# Substitutions in a minibinder against a CBS domain-containing protein

The target was a CBS domain-containing protein from Burkholderiales.

Target sequence: MPIMECCNIGVVCCDADASIPQVAELMRRHHVGDVVVVEYQDDKRIPVGIVTDRDIVMETVALQVDTEVFTAGDLMSAPVVSVQKDDGFIETLRLMRNNKIRRLPVVSADGALYGIVTADDIVRLLAMELSMMTSAIVEQPIREGRLRK

Starting binder: SSERDRRRGRAAAAFLLHNLDLLARALERRGDGPIDNEALRAYNRARRVEARFGPLLSPEVQRRYDRVVSAYEAQ

The two are predicted to dock like this:
Amino acid sequence: MPIMECCNIGVVCCDADASIPQVAELMRRHHVGDVVVVEYQDDKRIPVGIVTDRDIVMETVALQVDTEVFTAGDLMSAPVVSVQKDDGFIETLRLMRNNKIRRLPVVSADGALYGIVTADDIVRLLAMELSMMTSAIVEQPIREGRLRK
Amino acid sequence: SSERDRRRGRAAAAFLLHNLDLLARALERRGDGPIDNEALRAYNRARRVEARFGPLLSPEVQRRYDRVVSAYEAQ
């Protein structure tokens, strides 16, 4: 099942030159903990990194440095770890585990930003799929009863 | 502007030294366990900040950068 089935298309983005206060305002305004840093190539948004609220706390606020000095490009995790929109859930979860990240940009074949997926998004979808499978198994008790007879 | 440069230099130095400390600690753990993505992030941040703020960094900070980064790249 492709990852595009459960990703969010409305991705909060910024340029690498965005100041850290600007990134924090995007997080507050859109109620997100991550902002994808993008470059524009021929009107396509190409993800180049991610900045998290934890990055801002740990790399600036906790160090008591002037956040106005730094940009998203300074703080971002780069190179960006991403998945193709047609990639599977299991490989996406393995990538998240191996890189110790809970969300990934999802890209199309040309590298353009398609969406963002979180571990919670994948778990929610798999739980829904499991629930439908469990209903099918539970509704077989009549068939299993016949076999036992 | 000279006061602005000193303020920017101090902020850059603090950020850089923090990431160099993370990198140095990772070097002390040599060969243990899985891929150390925190160290890789600290390395890339250190390189980007040194490239952007290099002229504002003291020689002492530059020497620490060179020492730690060279050790990381050699492993």

Every structure and binding effect described here was computed, not measured.

## Round 1: R48N, E73D

Binder Arg48, on helix 2, hydrogen-bonded to the backbone of target Gly73 and Met76, while binder Glu73, on helix 3, made no lasting contact. The variant showed reduced predicted binding compared with the starting design, which remained the reference (the best design so far). Asn48 only grazed target Gly73, probably lacking arginine's reach.

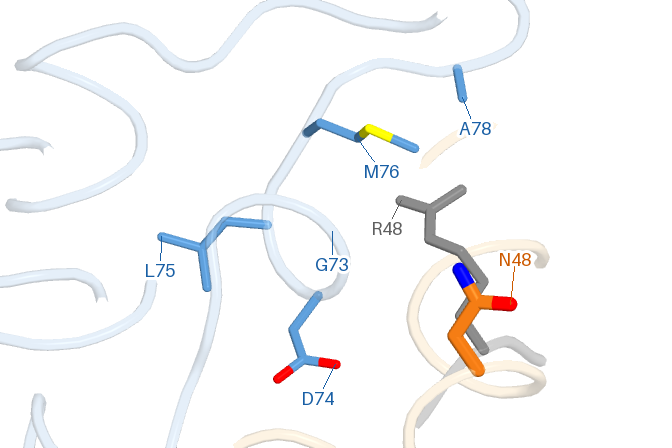
R48N near target Gly73 and Met76, with the old side chain gray, the new one orange and target residues blue. The close-ups each come from a single predicted structure, whose polar contacts are dashed; the description keeps to bonds found in a majority of the models.

## Round 2: R45M, R48N

R48N returned alongside a substitution at binder Arg45, on helix 2, which formed salt bridges with target Asp55 and Glu59 and bonded to the Leu75 backbone. This binder was predicted to engage the target far less tightly than the reference. No reliable binding arrangement emerged. Comparison with round 1 suggested that neutral methionine suited the acidic patch poorly.

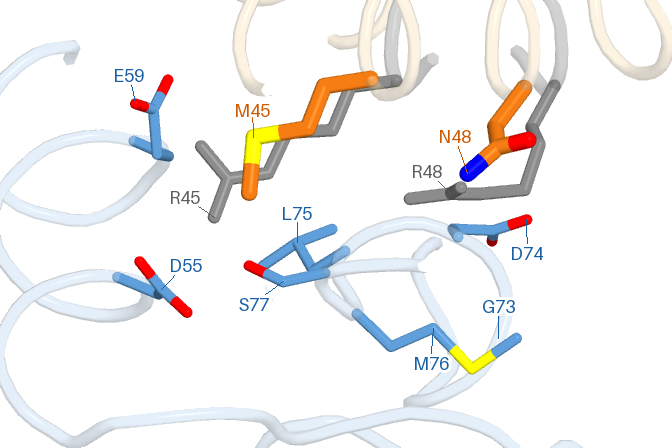
R45M and R48N near target Asp55, Glu59 and Gly73.

## Round 3: A11S, A14I

On binder helix 1, Ala11 rested against target Val69 and Phe70, and Ala14 brushed target Leu63 and Val65. With both substitutions, the modelled complex appeared more stable, and this design became the reference. Ser11 kept alanine's contacts, adding target Val65 and a hydrogen bond to the Asp66 backbone. Binder Ile14 also met Val65. The small hydroxyl, the larger hydrophobic surface or both could have helped.

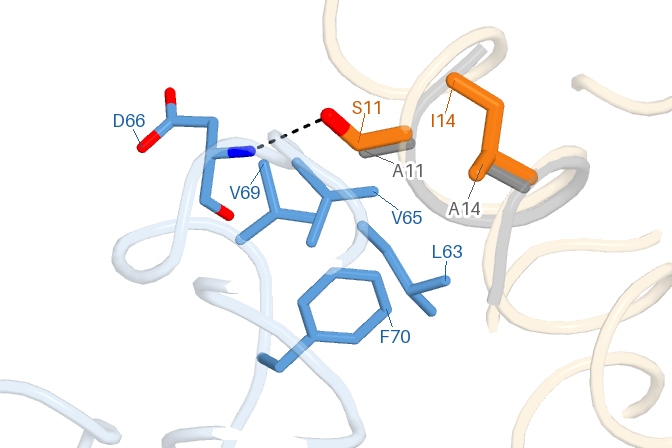
A11S and A14I near target Val65, Asp66 and Val69.

## Round 4: S11R, H18D

Binder Ser11 held its new backbone bond, while His18, further along helix 1, bonded to target Glu59 and touched Leu63. It seemed that the pair left predicted affinity far lower. The binder could not be placed with confidence. Arginine may have crowded a tight site, and aspartate may have repelled Glu59.

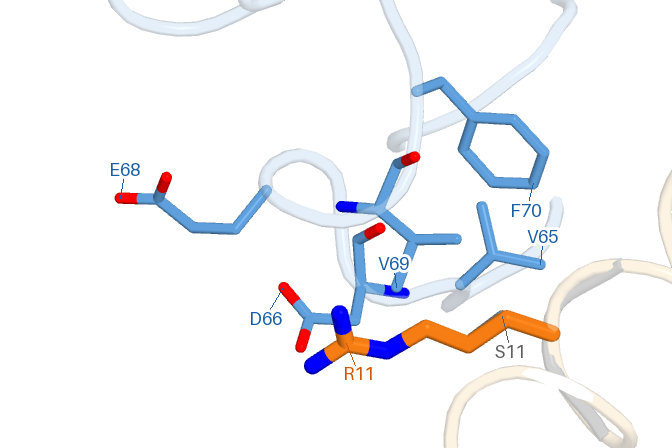
S11R, laid onto the earlier design's pose, near target Val65, Asp66 and Phe70.

## Round 5: H18S, R52Q, F53N

Besides His18, this round changed two binder helix 2 residues. Arg52 paired with target Asp74 and bonded to the Val69 backbone, and Phe53 lay against target Val69 and Phe70. In a word, the prediction was worse. Ser18 lost the bond to target Glu59, and Gln52 the salt bridge. Binder Asn53 and Arg8 picked up Asp74, apparently too little to offset these losses and the missing aromatic packing.

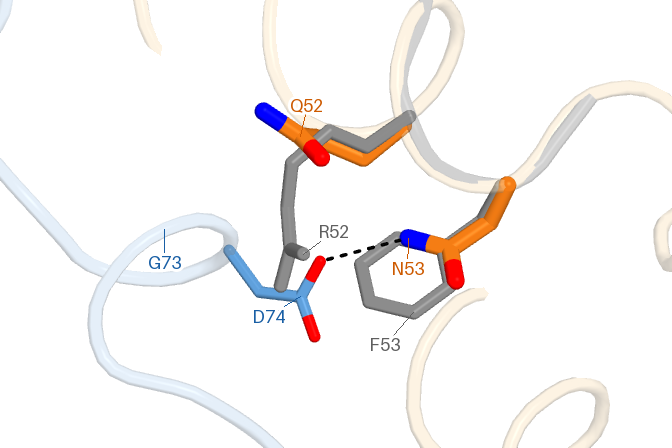
R52Q and F53N near target Gly73 and Asp74, with the old binder laid onto the new pose.

## Round 6: S11A, I14A, L57F

Binder Ser11 and Ile14, both touching target Val65, reverted to alanine, and the binder's loop residue Leu57, without a steady partner, became phenylalanine. The variant showed reduced binding in the prediction. The bond to target Asp66 vanished, binder Ala14 scarcely reached the surface, and Phe57 found no partner. This supported the reading of round 3, although L57F could also have contributed.

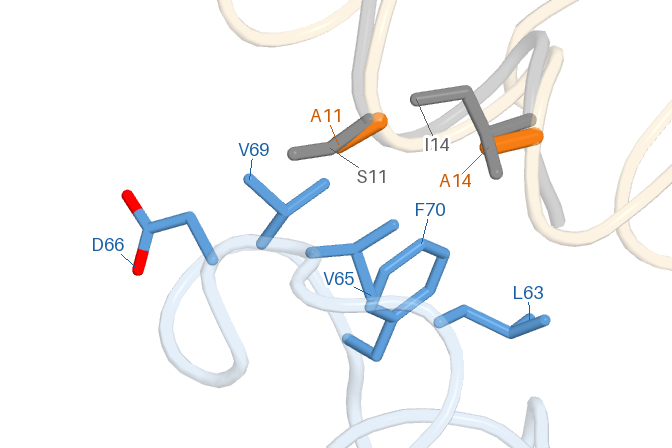
S11A and I14A near target Val65 and Asp66.

## Round 7: N19Q, N37R, R41I

Binder Asn19, on helix 1, only skimmed target Glu59. On helix 2, Asn37 hydrogen-bonded to target Asn99, and Arg41 leaned on target Ser77. The binder bearing all three substitutions was predicted to engage more tightly and became the reference.

Gln19 bonded to target Glu59, Arg37 bonded to the target's Pro79 backbone while touching Asn99, and Ile41 stayed against target Ser77. Binder Leu40 also settled onto Pro79. Longer reach at positions 19 and 37 plausibly helped, but no substitution was tested alone.

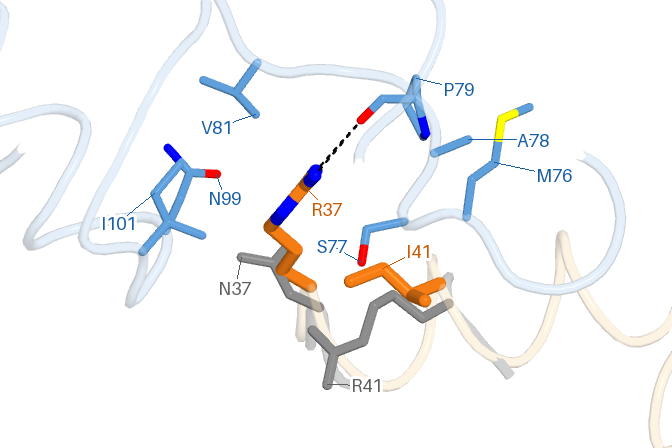
N37R and R41I near target Ser77, Pro79 and Asn99.

## Round 8: F15Y, N44V

Binder Phe15, on helix 1, nestled against target Glu59, Phe70 and Leu75, and Asn44, on binder helix 2, bonded to the target's Ala78 backbone. The computed complex appeared less stable than the reference. Tyr15 kept its packing and bonded to the target's Asp74 backbone, while Val44 touched target Ala78 without bonding. Either that lost bond or the cost of burying a hydroxyl might have been responsible.

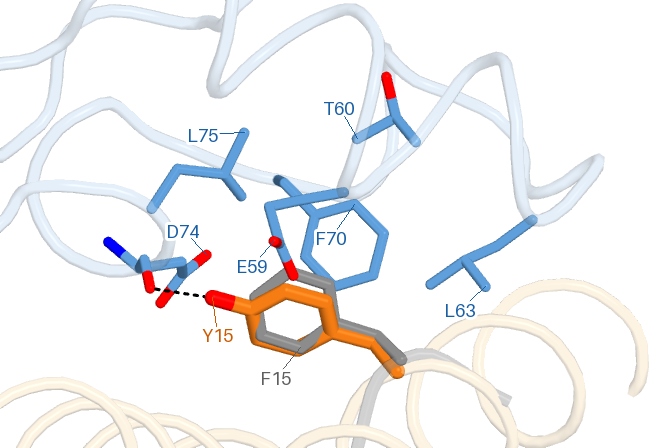
F15Y near target Glu59, Phe70, Asp74 and Leu75.

## Round 9: S11R, V49L

Binder Ser11 sat among target Val65, Asp66, Val69 and Phe70, and binder Val49, on helix 2, touched target Asp74. These substitutions seemed to leave predicted affinity much lower. Arg11 lost the backbone bond and the contacts with target Val65 and Phe70, while binder Leu49 reached Phe70. Position 11 again looked too cramped for arginine, though leucine may have shared the blame.

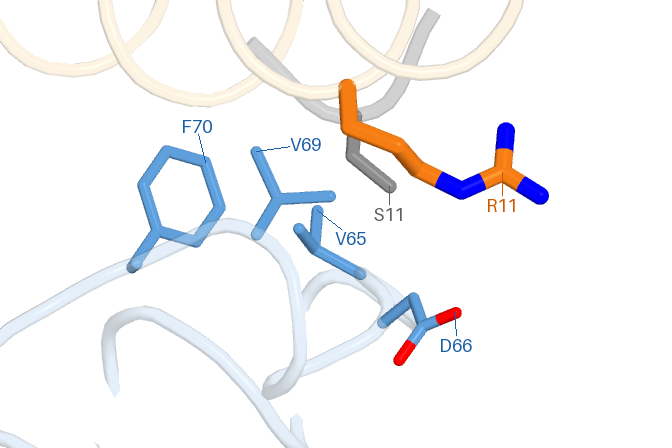
S11R near target Asp66 and Val69.

## Round 10: R37Y, R45I, R52Q

Three binder arginines were replaced: Arg37 by target Pro79, Arg45 by target Asp55 and Glu59, and Arg52 by target Asp74. Put briefly, the prediction was far worse. No dependable complex formed, plausibly because the salt bridges to all three acidic residues were removed together.

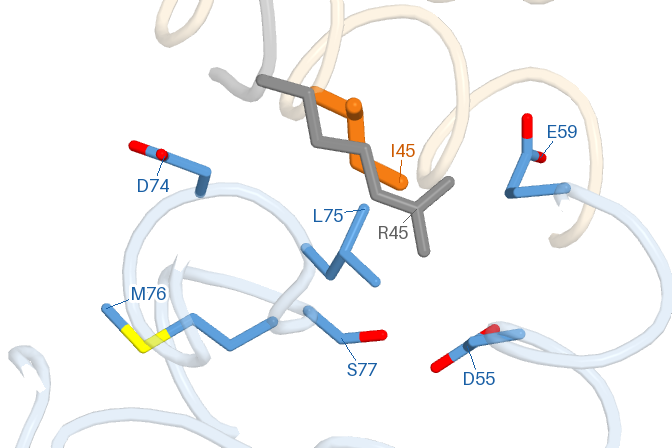
R45I near target Asp55, Glu59 and Leu75.

## Round 11: R37Y, V49Y

Tyrosines replaced binder Arg37, bonded to target Pro79, and binder Val49, resting on target Asp74. The variant showed greatly reduced predicted binding. Tyr37 kept the backbone bond and added target Val81 and Ile101, and Tyr49 added target Phe70, while binder Ser11 slipped off target Val69. These contacts did not explain so large a drop.

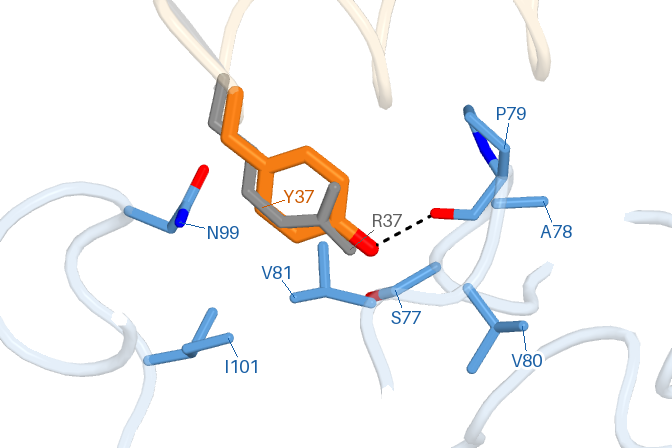
R37Y near target Pro79, Val81 and Ile101.

## Round 12: S11M, H18N, R52H

Binder Ser11, His18 and Arg52 made polar contacts with target Asp66, Glu59 and Asp74, respectively. The substituted binder was expected to hold the target far less tightly than the reference did. Its position was too uncertain to assign contacts. Bulk at position 11 and shorter side chains at 18 and 52 were all possible causes.

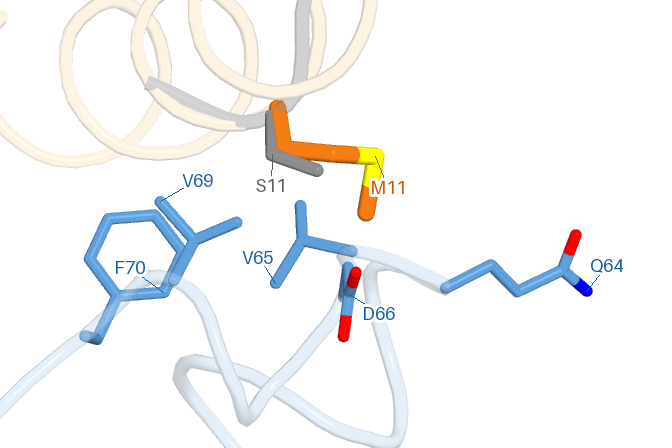
S11M, laid onto the earlier design's pose, near target Val65, Asp66 and Val69.

## Round 13: R45W, R52Y

Aromatic residues replaced binder Arg45 and Arg52, the partners of target Asp55, Glu59 and Asp74. Carrying them, the modelled complex appeared much less stable. Trp45 covered target Asp55 and Glu59 and bonded to the Leu75 and Met76 backbone, but binder Tyr52 made no lasting contact and His18 lost its hydrogen bond. Packing apparently could not replace charge pairing.

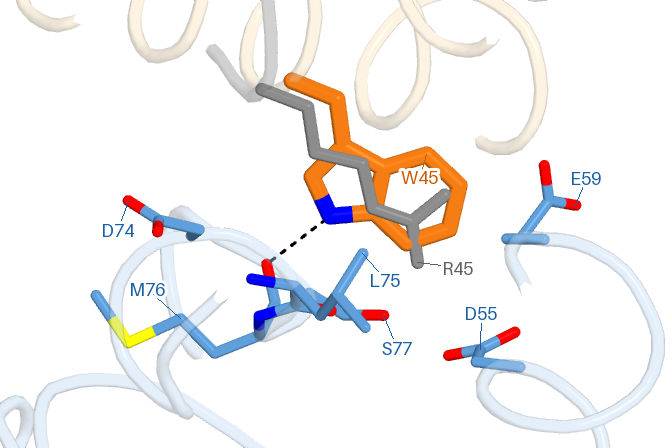
R45W near target Asp55, Glu59, Leu75 and Met76.

## Round 14: L22K, V49R

Binder Leu22, on helix 1, had no steady contact, while Val49 lay against target Asp74. The two added charges seemed to leave computed affinity far lower. Yet Lys22 formed a salt bridge with target Glu59, and Arg49 formed one with target Asp74 and touched Phe70. The contacts offered no explanation, although both acids already had arginine partners, so like charges may have been crowded together.

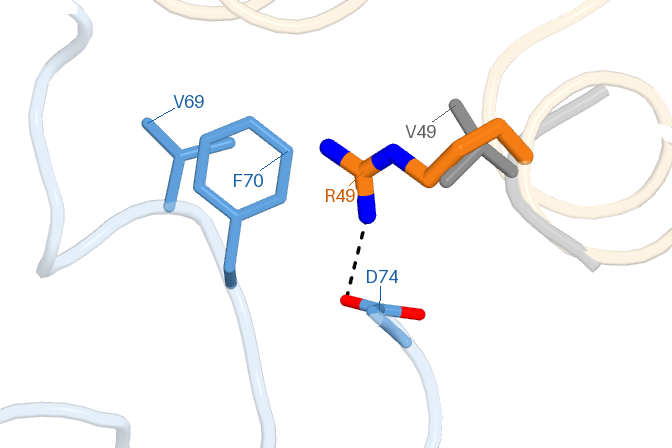
V49R near target Phe70 and Asp74.

## Round 15: F15Y, R37D, R48K

Binder Phe15 lay against target Glu59, Phe70 and Leu75, while binder Arg37 and Arg48 bonded to the backbone of target Pro79 and Gly73, respectively. In short, the prediction was much worse. Tyr15 again bonded to target Asp74 and Lys48 held target Gly73, but Asp37 lost target Pro79. Binder Arg52 also lost its backbone bond, and Phe53 its contact with target Phe70, suggesting a wider disturbance.

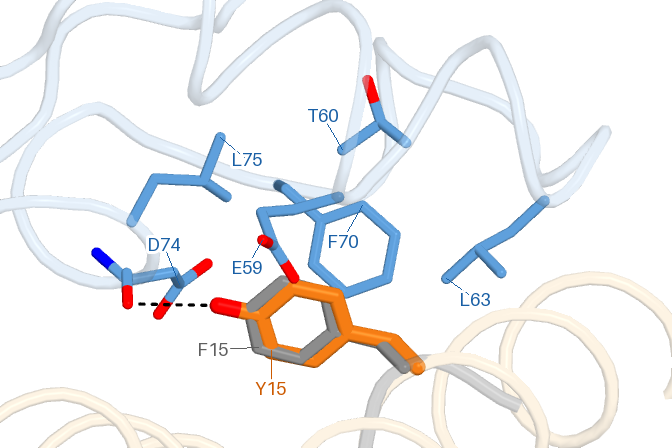
F15Y near target Phe70, Asp74 and Leu75.

## Round 16: F15Y, R37D

The same substitutions at binder Phe15 and Arg37 were made with Arg48 left against target Gly73. This variant showed reduced predicted binding. Tyr15 made its extra bond, but Asp37, unable to donate a side-chain hydrogen bond, merely brushed target Asn98 and Asn99. The drop was smaller than in round 15, implying that lysine was a poor stand-in for binder Arg48 in this background.

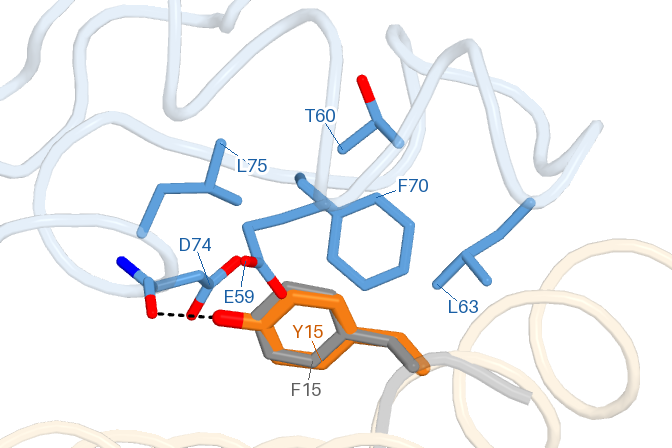
F15Y near target Glu59, Phe70 and Asp74.

## Round 17: R37H, R45P

Binder Arg37 held the backbone of target Pro79, and binder Arg45 bridged target Asp55 and Glu59. With both replaced, the binder was predicted to engage far less tightly. His37 bonded to the target's Asn99 backbone instead, Pro45 hardly reached the target, and binder Leu40 and Ile41 lost their packing. Proline removed the salt bridges and may also have distorted helix 2.

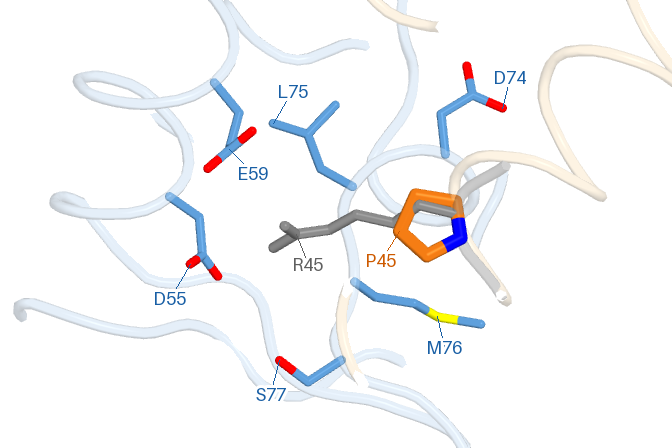
R45P near target Asp55, Glu59, Asp74 and Met76.

## What the predictions favored

The best design came from round 7, carried A11S, A14I, N19Q, N37R and R41I, and was predicted to bind better than the start, with a confidently modelled interface.

Final binder: SSERDRRRGRSAAIFLLHQLDLLARALERRGDGPIDREALIAYNRARRVEARFGPLLSPEVQRRYDRVVSAYEAQ

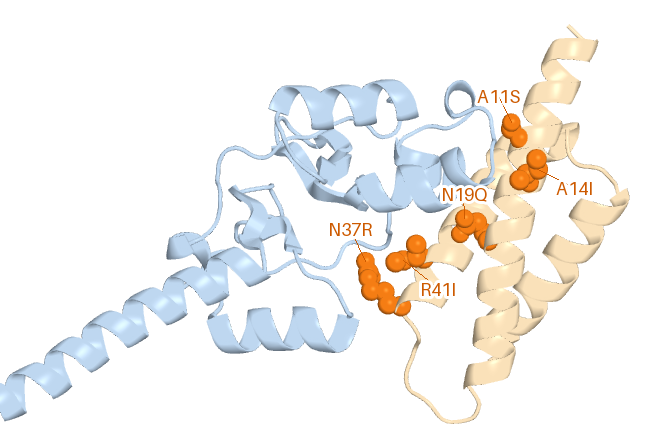
The final complex, with the target pale blue, the binder pale orange and side chains that differ from the start as orange spheres.

On binder helix 1, the predictions favored a small hydrogen-bonding residue at 11 and hydrophobic Ile14 and Phe15 for the target surface around Val65 and Phe70, with binder His18 and Gln19 bonding to target Glu59.

On helix 2, they favored arginines at 45 and 52 for target Asp55, Glu59 and Asp74. Binder Arg37, Asn44 and Arg48 supplied hydrogen bonds to the target backbone, while binder Leu40, Ile41, Val49 and Phe53 supplied packing.

They disfavored bulk at binder positions 11 and 49, tyrosine at 15, and replacement of these arginines, especially Arg45. Because substitutions came in groups, these preferences remained inferences, and extra contacts alone often failed to improve predicted binding.